# Reshaping a minibinder against a sigma-70 region 2 domain

The surface covered by the binder is largely helical, a hydrophobic patch bordered by polar and charged side chains. It belongs to an RNA polymerase sigma-70 region 2 domain-containing protein from a Flavobacteriales bacterium.

Target sequence: MSDQELLEGLRAHDRKVVERVYELVRPGLIKYVRDNSGTRDEALDIIQEAMLVAYLHITGPDFALTSALGTYVQGIGRNLWLKHLERYKKRYTPESHLRRSDNEA

Starting 74-residue minibinder: SIKSTIFNYANVLRFMLKRIDNMSDSTKKKILKKTNKIEKIAKKTDDEKILKKLAKKVYKLAKIAFKKFFPPDN

Modelled complex:
């Protein structure tokens, strides 16, 4: 299915299309989370939330896709995981985490 | 805007509830009542702190519906 067909299916609230997009992003997000201090179960939670966030955005009135759809959804999932790690590292107060963010800005 | 986000989340939530077969009508009705109240309050205020809290509430309701609409891997 093309990205346009996937977007139209999501906007029509078609569960088969939601499943198709989920399968598209699942392997990459599992690998990302596991490569970055997470478990498979944590990855599945992140993917579920990434799918919800994408779904809510894509059905919004002003959404315009600026990348491949799979890349967009994977970006949401990666950002959700990074925010999870930042909250975890804040409990341990890791100054190095803040310095790396500043260097890349 | 935060208001348009709230209204969009509420609309998506309603579309999901119409397609969910694994949730009782009573539970759907309770979620819809909460959603309607959130939208009424959002229409009456421009206070960003209140609107952000309402957006979080409707997001949590949408998350409940989404787990039924698209159950996790199992």
């Amino acid at each position: 299915m093309s990205d346009q067909e996937l977007l139209e299916g999501l906007r029509a609230h078609d569960r088969k299309v939601v499943e198709r997009v989920y399968e598209l992003v699942r392997p990459g997000l599992i690998k990302y989370v596991r490569d970055n201090s997470g478990t498979r179960d944590e990855a599945l939670d992140i993917i579920q939330e990434a799918m919800l966030v994408a779904y809510l955005h894509i059905t919004g009135p002003d959404f315009a896709l600026t990348s491949a759809l799979g890349t967009y959804v994977q970006g949401i999932g990666r950002n959700l995981w990074l925010k999870h790690l930042e909250r975890y590292k804040k409990r341990y107060t890791p100054e190095s985490h803040l310095r790396r963010s500043d260097n890349e800005a | 805007s935060i208001k348009s986000t709230i209204f969009n989340y509420a609309n998506v939530l309603r579309f999901m509830l119409k397609r969910i077969d694994n949730m009782s009508d009573s539970t759907k009705k309770k979620i819809l009542k909460k959603t309607n109240k959130i939208e009424k309050i959002a229409k009456k205020t421009d206070d960003e702190k209140i609107l952000k809290k309402l957006a979080k509430k409707v997001y949590k309701l949408a998350k409940i519906a989404f787990k039924k609409f698209f159950p996790p891997d199992n």

The binder meets this surface with its first and third helices and its C-terminal loop. All structures and binding effects are computed, not measured, and may be mistaken. Each mutant is built from and compared with the reference, the best design so far.

## 1. Lysine in place of Thr27

Binder Thr27, in the second helix, has no lasting target contact. With lysine here, predicted binding is on par with the reference, which is retained. Lysine makes no steady contact either, which probably explains the indifference.

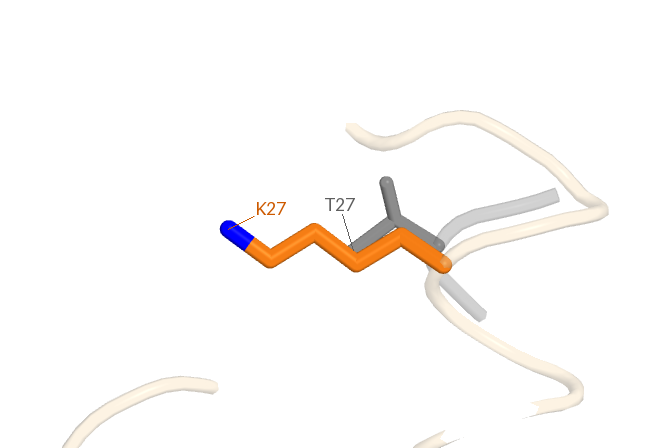
Lysine (orange) in place of Thr27 (gray), with no target residue (blue in other close-ups) near enough to draw. Throughout, dashed lines are the polar contacts of just the one model drawn; only those that persist from model to model count as bonds in the text.

## 2. Isoleucine in place of Tyr59

Binder Tyr59, in the third helix, hydrogen-bonds to target Glu49 and rests against Leu52, Val53 and Leu56. The isoleucine mutant is predicted to bind more loosely. Isoleucine only grazes the leucines, suggesting that tyrosine's reach and hydroxyl are useful.

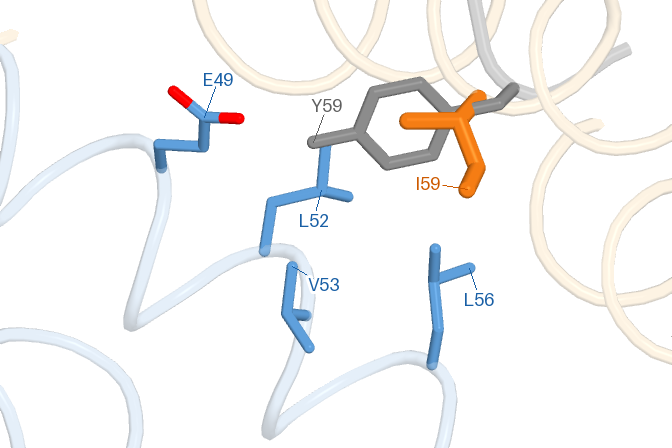
Isoleucine in place of Tyr59, with target Glu49, Leu52, Val53 and Leu56.

## 3. Phenylalanine in place of Arg19, threonine in place of Phe66

The backbone of binder Arg19 hydrogen-bonds to target Arg15, while binder Phe66, in the third helix, sits among target Val18, Gln48, Met51, Leu52 and Tyr55. The expected effect of the pair is weaker binding. Phe19 touches Arg15 without the bond, and Thr66 keeps only Gln48 and Leu52. Either loss could contribute.

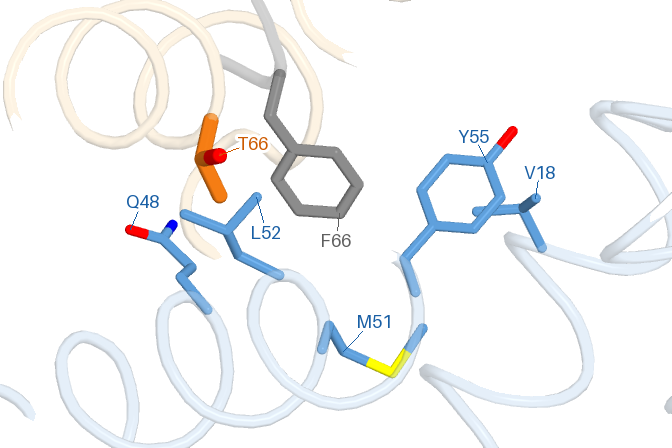
Threonine in place of Phe66, with target Val18, Gln48, Met51, Leu52 and Tyr55.

## 4. Asparagine in place of Phe66, glutamine in place of Lys67

Binder Phe66 occupies the hydrophobic patch, whereas neighbouring Lys67 merely brushes target Gln48. Bearing both mutations, the binder is predicted to bind far less strongly. No reliable bound arrangement emerges. Loss of the buried ring is a plausible cause, though it is not isolated.

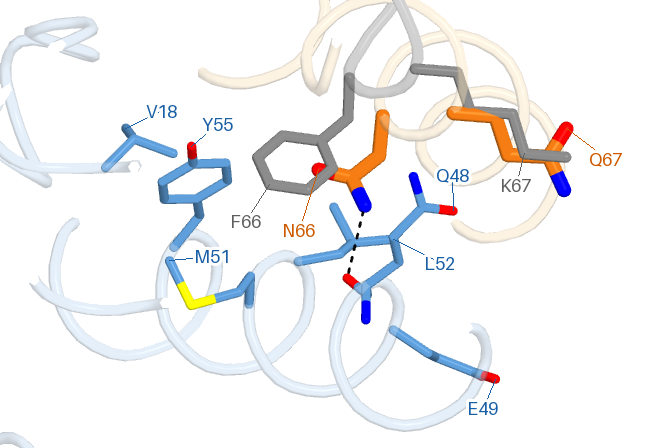
Asparagine and glutamine in place of Phe66 and Lys67, with target Gln48, Met51, Leu52 and Tyr55.

## 5. Glutamate in place of Asp21, leucine in place of Phe69

Binder Asp21, in a loop, has no steady target partner; Phe69, ending the third helix, lies against target Arg15 and Tyr55. This form is modelled to grip less tightly. Neither new residue holds a contact, and polar links from binder Asn8, Arg19 and Lys63 disappear. The ring may help seat the binder.

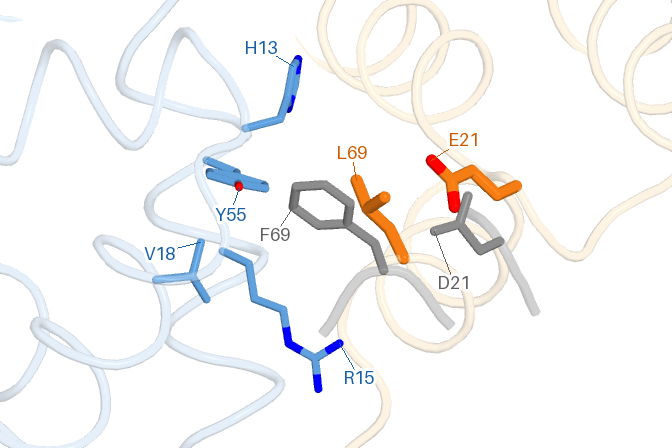
Glutamate and leucine in place of Asp21 and Phe69, with target His13, Arg15, Val18 and Tyr55.

## 6. Tyrosine in place of Phe70

Binder Phe70, in the C-terminal loop, contacts target Val18, Glu19 and Tyr22, and its backbone hydrogen-bonds to Gln48. With tyrosine here, predicted binding is weaker than that of the reference. The contacts are unchanged and do not explain the decline.

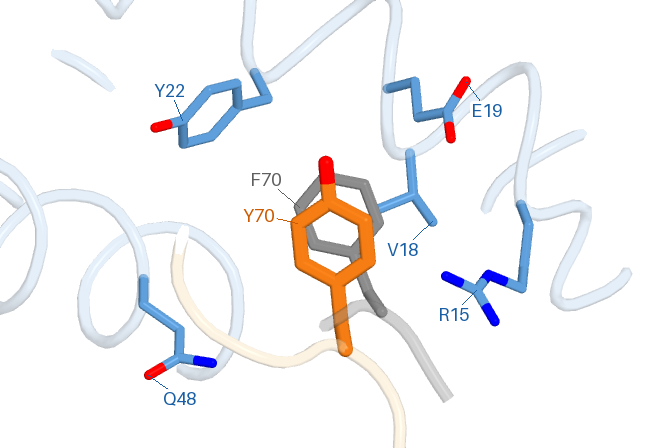
Tyrosine in place of Phe70, with target Val18, Glu19, Tyr22 and Gln48.

## 7. Tyrosine in place of Phe66

Binder Phe66 bridges target Val18 and the helix carrying Gln48 and Tyr55. The tyrosine mutant is predicted to bind far more loosely. Tyr66 loses Val18 and Gln48, and binder Phe69 and Phe70 also shed contacts. The hydroxyl probably fits poorly in a close, nonpolar site.

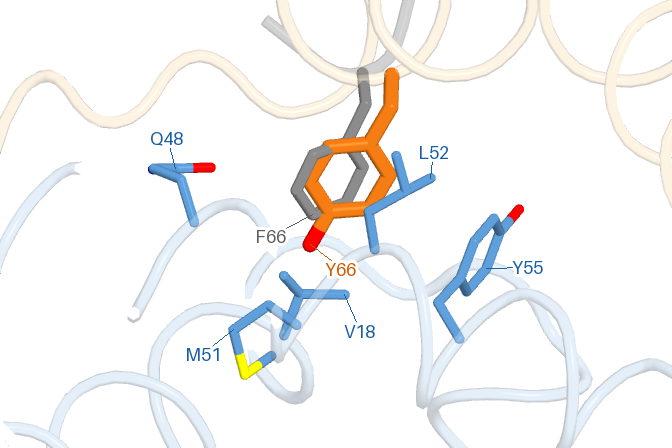
Tyrosine in place of Phe66, with target Val18, Gln48, Met51, Leu52 and Tyr55.

## 8. Serine in place of Asn8, leucine in place of Phe69

Binder Asn8, in the first helix, hydrogen-bonds to the backbone of target Leu56 and touches Pro61; binder Phe69 meets target Arg15 and Tyr55. The expected effect is that binding weakens. Ser8 skims target Gly60 and Pro61, while Leu69 offers only a backbone hydrogen bond to Arg15. Both shortened side chains may share responsibility.

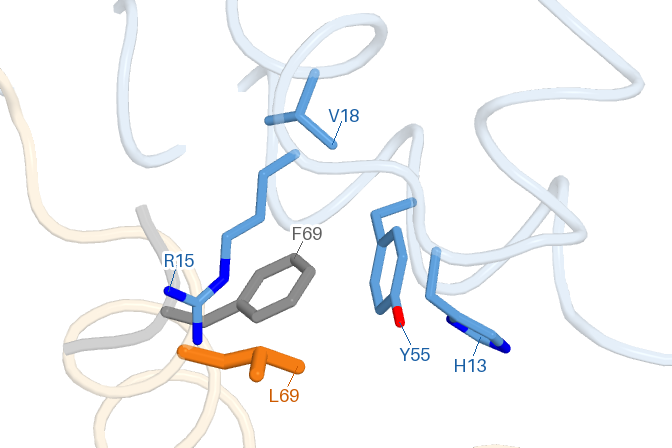
Leucine in place of Phe69, with target His13, Arg15, Val18 and Tyr55.

## 9. Leucine in place of Phe70

The ring of binder Phe70 lies across target Val18, Glu19 and Tyr22. Bearing leucine, the binder is predicted to bind more strongly, and this mutant becomes the reference. Leu70 preserves the old contacts and reaches target Met51. Target Arg15 gains a salt bridge to binder Asp21 and a hydrogen bond to the backbone of binder Lys68. A branched aliphatic group apparently settles here better than a flat ring.

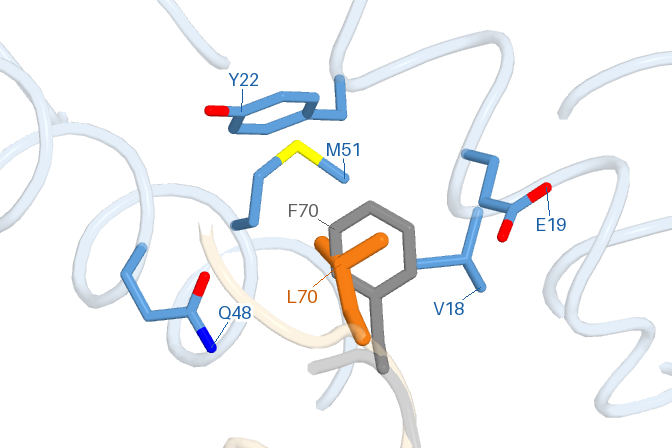
Leucine in place of Phe70, with target Val18, Glu19, Tyr22, Gln48 and Met51.

## 10. Tryptophan in place of Arg19

Binder Arg19, in the first helix, now hydrogen-bonds with both target His13 and Arg15. The tryptophan form is modelled to grip far less tightly. Trp19 scarcely reaches Arg15, and the salt bridge from binder Asp21 disappears. The rigid indole probably cannot sustain this polar network.

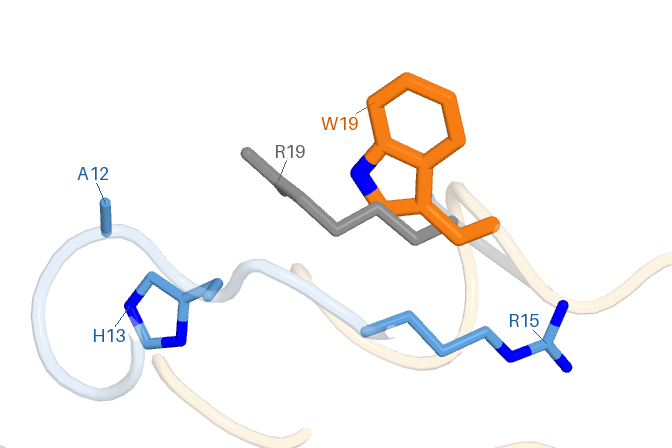
Tryptophan in place of Arg19, with target Ala12, His13 and Arg15.

## 11. Tyrosine in place of Phe69

Binder Phe69 now contacts target Arg15, Val18 and Tyr55. With tyrosine here, predicted binding falls below that of the reference. Tyr69 retains only Arg15, and binder Arg19 loses target His13. Accommodating the hydroxyl may draw the ring off the hydrophobic patch.

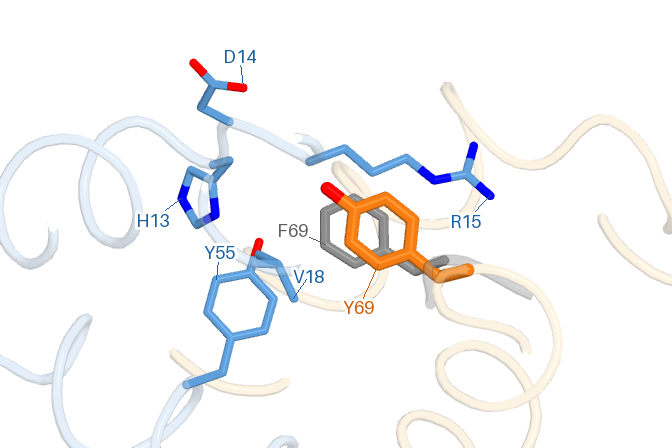
Tyrosine in place of Phe69, with target His13, Arg15, Val18 and Tyr55.

## 12. Leucine in place of Val12

Binder Val12, in the first helix, rests on target Tyr55 and Leu56. The leucine mutant is predicted to bind far more loosely. Leu12 keeps both partners, but binder Leu70 loses target Val18, Glu19 and Gln48. Extra bulk here may lever the distant loop out of position.

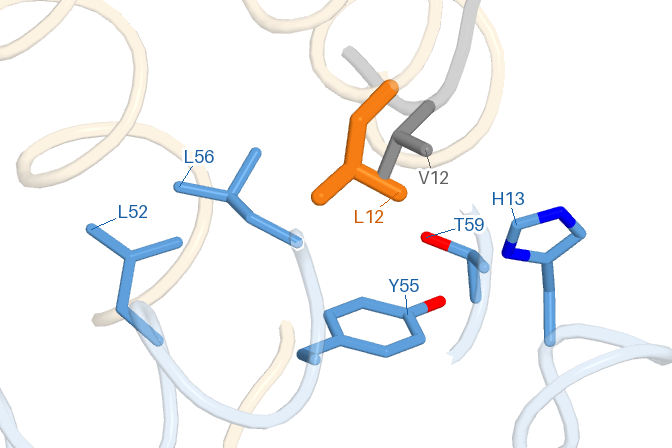
Leucine in place of Val12, with target His13, Tyr55 and Leu56.

## 13. Asparagine in place of Leu70

Binder Leu70 nestles among target Val18, Glu19, Tyr22 and Met51. The expected effect of asparagine is weaker binding. Only the Val18 contact and the backbone bond to target Gln48 survive. As the side chains are broadly similar in shape, polarity is the likely difficulty.

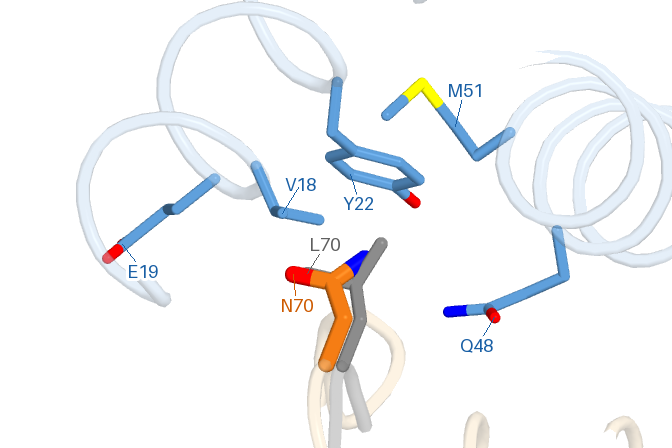
Asparagine in place of Leu70, with target Val18, Glu19, Tyr22, Gln48 and Met51.

## 14. Asparagine in place of Asp21, tyrosine in place of Phe66

Binder Asp21 pairs with target Arg15, and binder Phe66 fills the hydrophobic patch. Bearing both mutations, the binder is predicted to bind far less strongly. Neutral Asn21 loses the salt bridge, and although Tyr66 keeps the ring's partners, binder Leu70 leaves target Met51. Mutant 7 suggests that tyrosine could account for much of the decline.

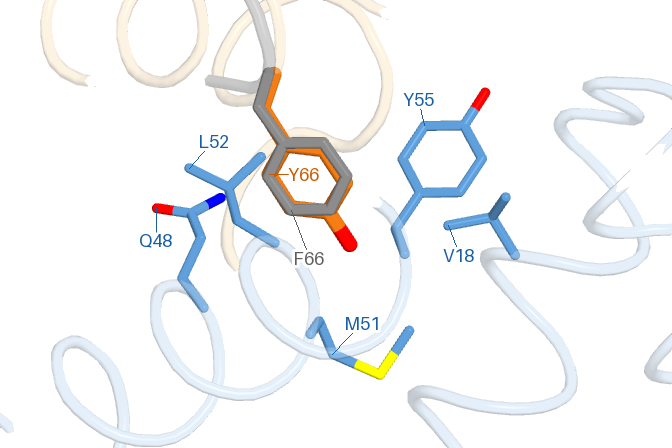
Tyrosine in place of Phe66, with target Val18, Gln48, Met51, Leu52 and Tyr55.

## 15. Leucine in place of Tyr9, methionine in place of Phe69

Binder Tyr9 touches target Leu56, and binder Phe69 spans target Arg15, Val18 and Tyr55. This form is modelled to grip less tightly. Leu9 retains its partner, but Met69 misses Tyr55. This fits a preference for phenylalanine, although the mutations cannot be separated.

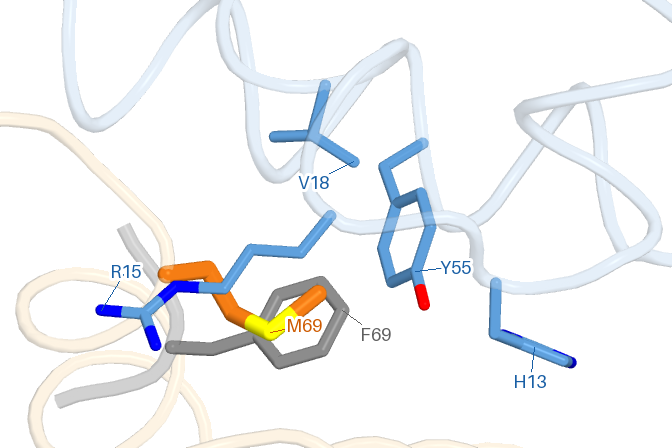
Methionine in place of Phe69, with target His13, Arg15, Val18 and Tyr55.

## 16. Alanine in place of Val12, isoleucine in place of Pro72

Binder Val12 contacts target Tyr55 and Leu56, while Pro72, in the binder's terminal loop, just grazes target Gln48. With both mutations, predicted binding exceeds that of the reference, and both are carried forward. Ala12 keeps only Tyr55, whereas Ile72 lies against target Tyr22, Leu44 and Gln48. The gain could reflect wider hydrophobic coverage, relief of crowding at position 12, or both.

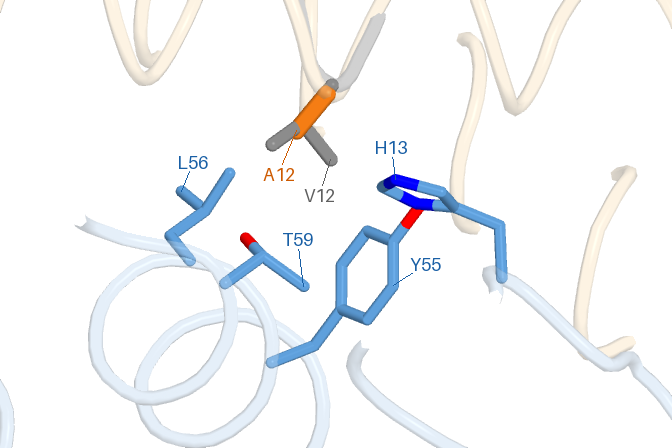
Alanine in place of Val12, with target His13, Tyr55, Leu56 and Thr59.

## 17. Threonine in place of Phe66, methionine in place of Ile72

Binder Phe66 sits in the central patch, and binder Ile72 covers target Tyr22, Leu44 and Gln48. The mutant is predicted to bind far more loosely. Its placement is too uncertain to assign contacts. Earlier replacements of Phe66 make threonine the likelier cause, without clearing methionine.

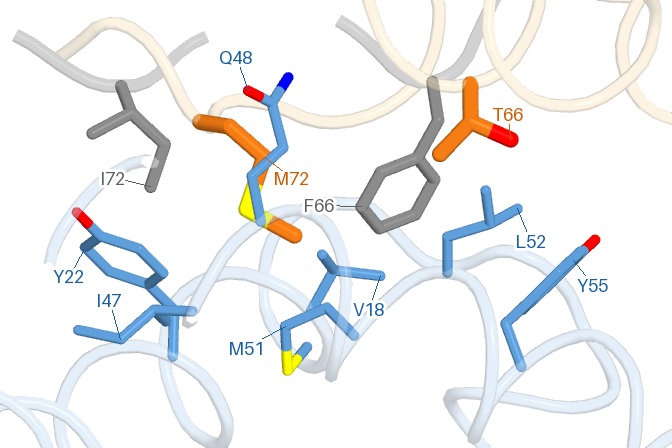
Threonine and methionine in place of Phe66 and Ile72, with target Tyr22, Gln48, Met51 and Tyr55.

## 18. Serine in place of Asn8, asparagine in place of Tyr9

Binder Asn8 and Tyr9 now touch target Pro61 and Leu56, respectively. Binding is expected to become neither stronger nor weaker, and the reference stands. Ser8 brushes target Gly60 and Pro61, and Asn9 still meets Leu56, suggesting a tolerant edge of the interface.

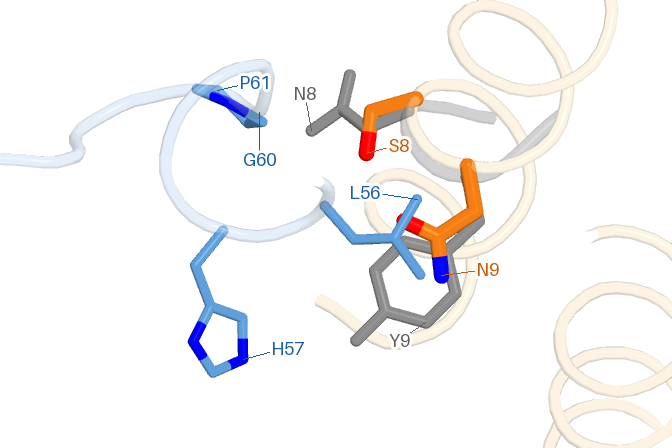
Serine and asparagine in place of Asn8 and Tyr9, with target Leu56, His57, Gly60 and Pro61.

## 19. Valine in place of Leu70

Binder Leu70 touches target Val18, Glu19, Tyr22 and Met51, with a backbone bond to Gln48. Bearing valine, the binder is predicted to bind less strongly. Val70 retains only Val18 and Glu19, so it is probably too short to fill the site.

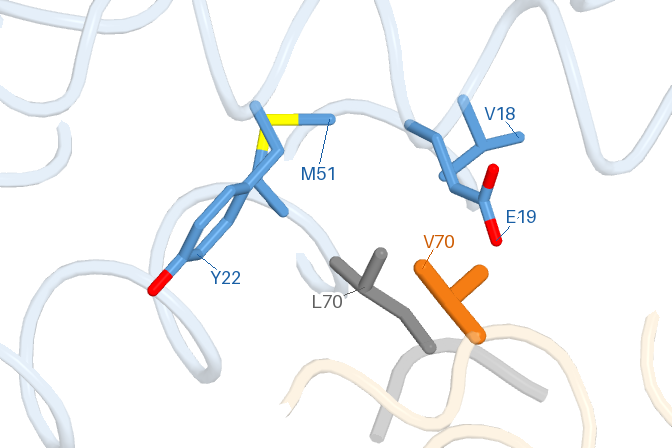
Valine in place of Leu70, with target Val18, Glu19, Tyr22 and Met51.

## What the target asks of a binder

The best design is mutant 16, with alanine in place of Val12, leucine in place of Phe70 and isoleucine in place of Pro72. Its interface is confidently modelled, and its predicted binding is far better than that of the starting design.

Final sequence: SIKSTIFNYANALRFMLKRIDNMSDSTKKKILKKTNKIEKIAKKTDDEKILKKLAKKVYKLAKIAFKKFLPIDN

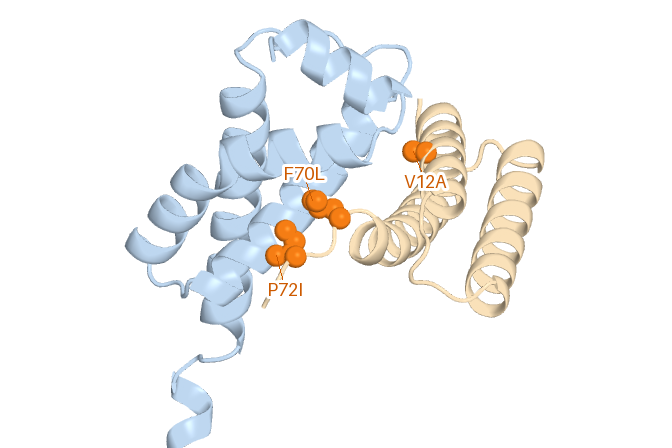
The final complex, with the target pale blue, the binder pale orange and the mutated side chains as orange spheres.

The predictions favor a hydrophobic core of binder Phe66, Phe69 and Leu70 over target Val18, Met51 and Tyr55. Fit seems to matter as much as hydrophobicity, since leucine at position 70 outperforms both phenylalanine and valine. Around this core, they favor binder Tyr59 reaching target Glu49, and binder Arg19 hydrogen-bonding with target His13 and Arg15. A small residue at binder position 12 and isoleucine at 72 are favored as a pair, while positions 8, 9 and 27 appear more permissive.

The predictions argue against tyrosine at binder positions 66, 69 and 70, small polar residues at 66 and 70, extra bulk at 12, and aromatic replacements for Arg19.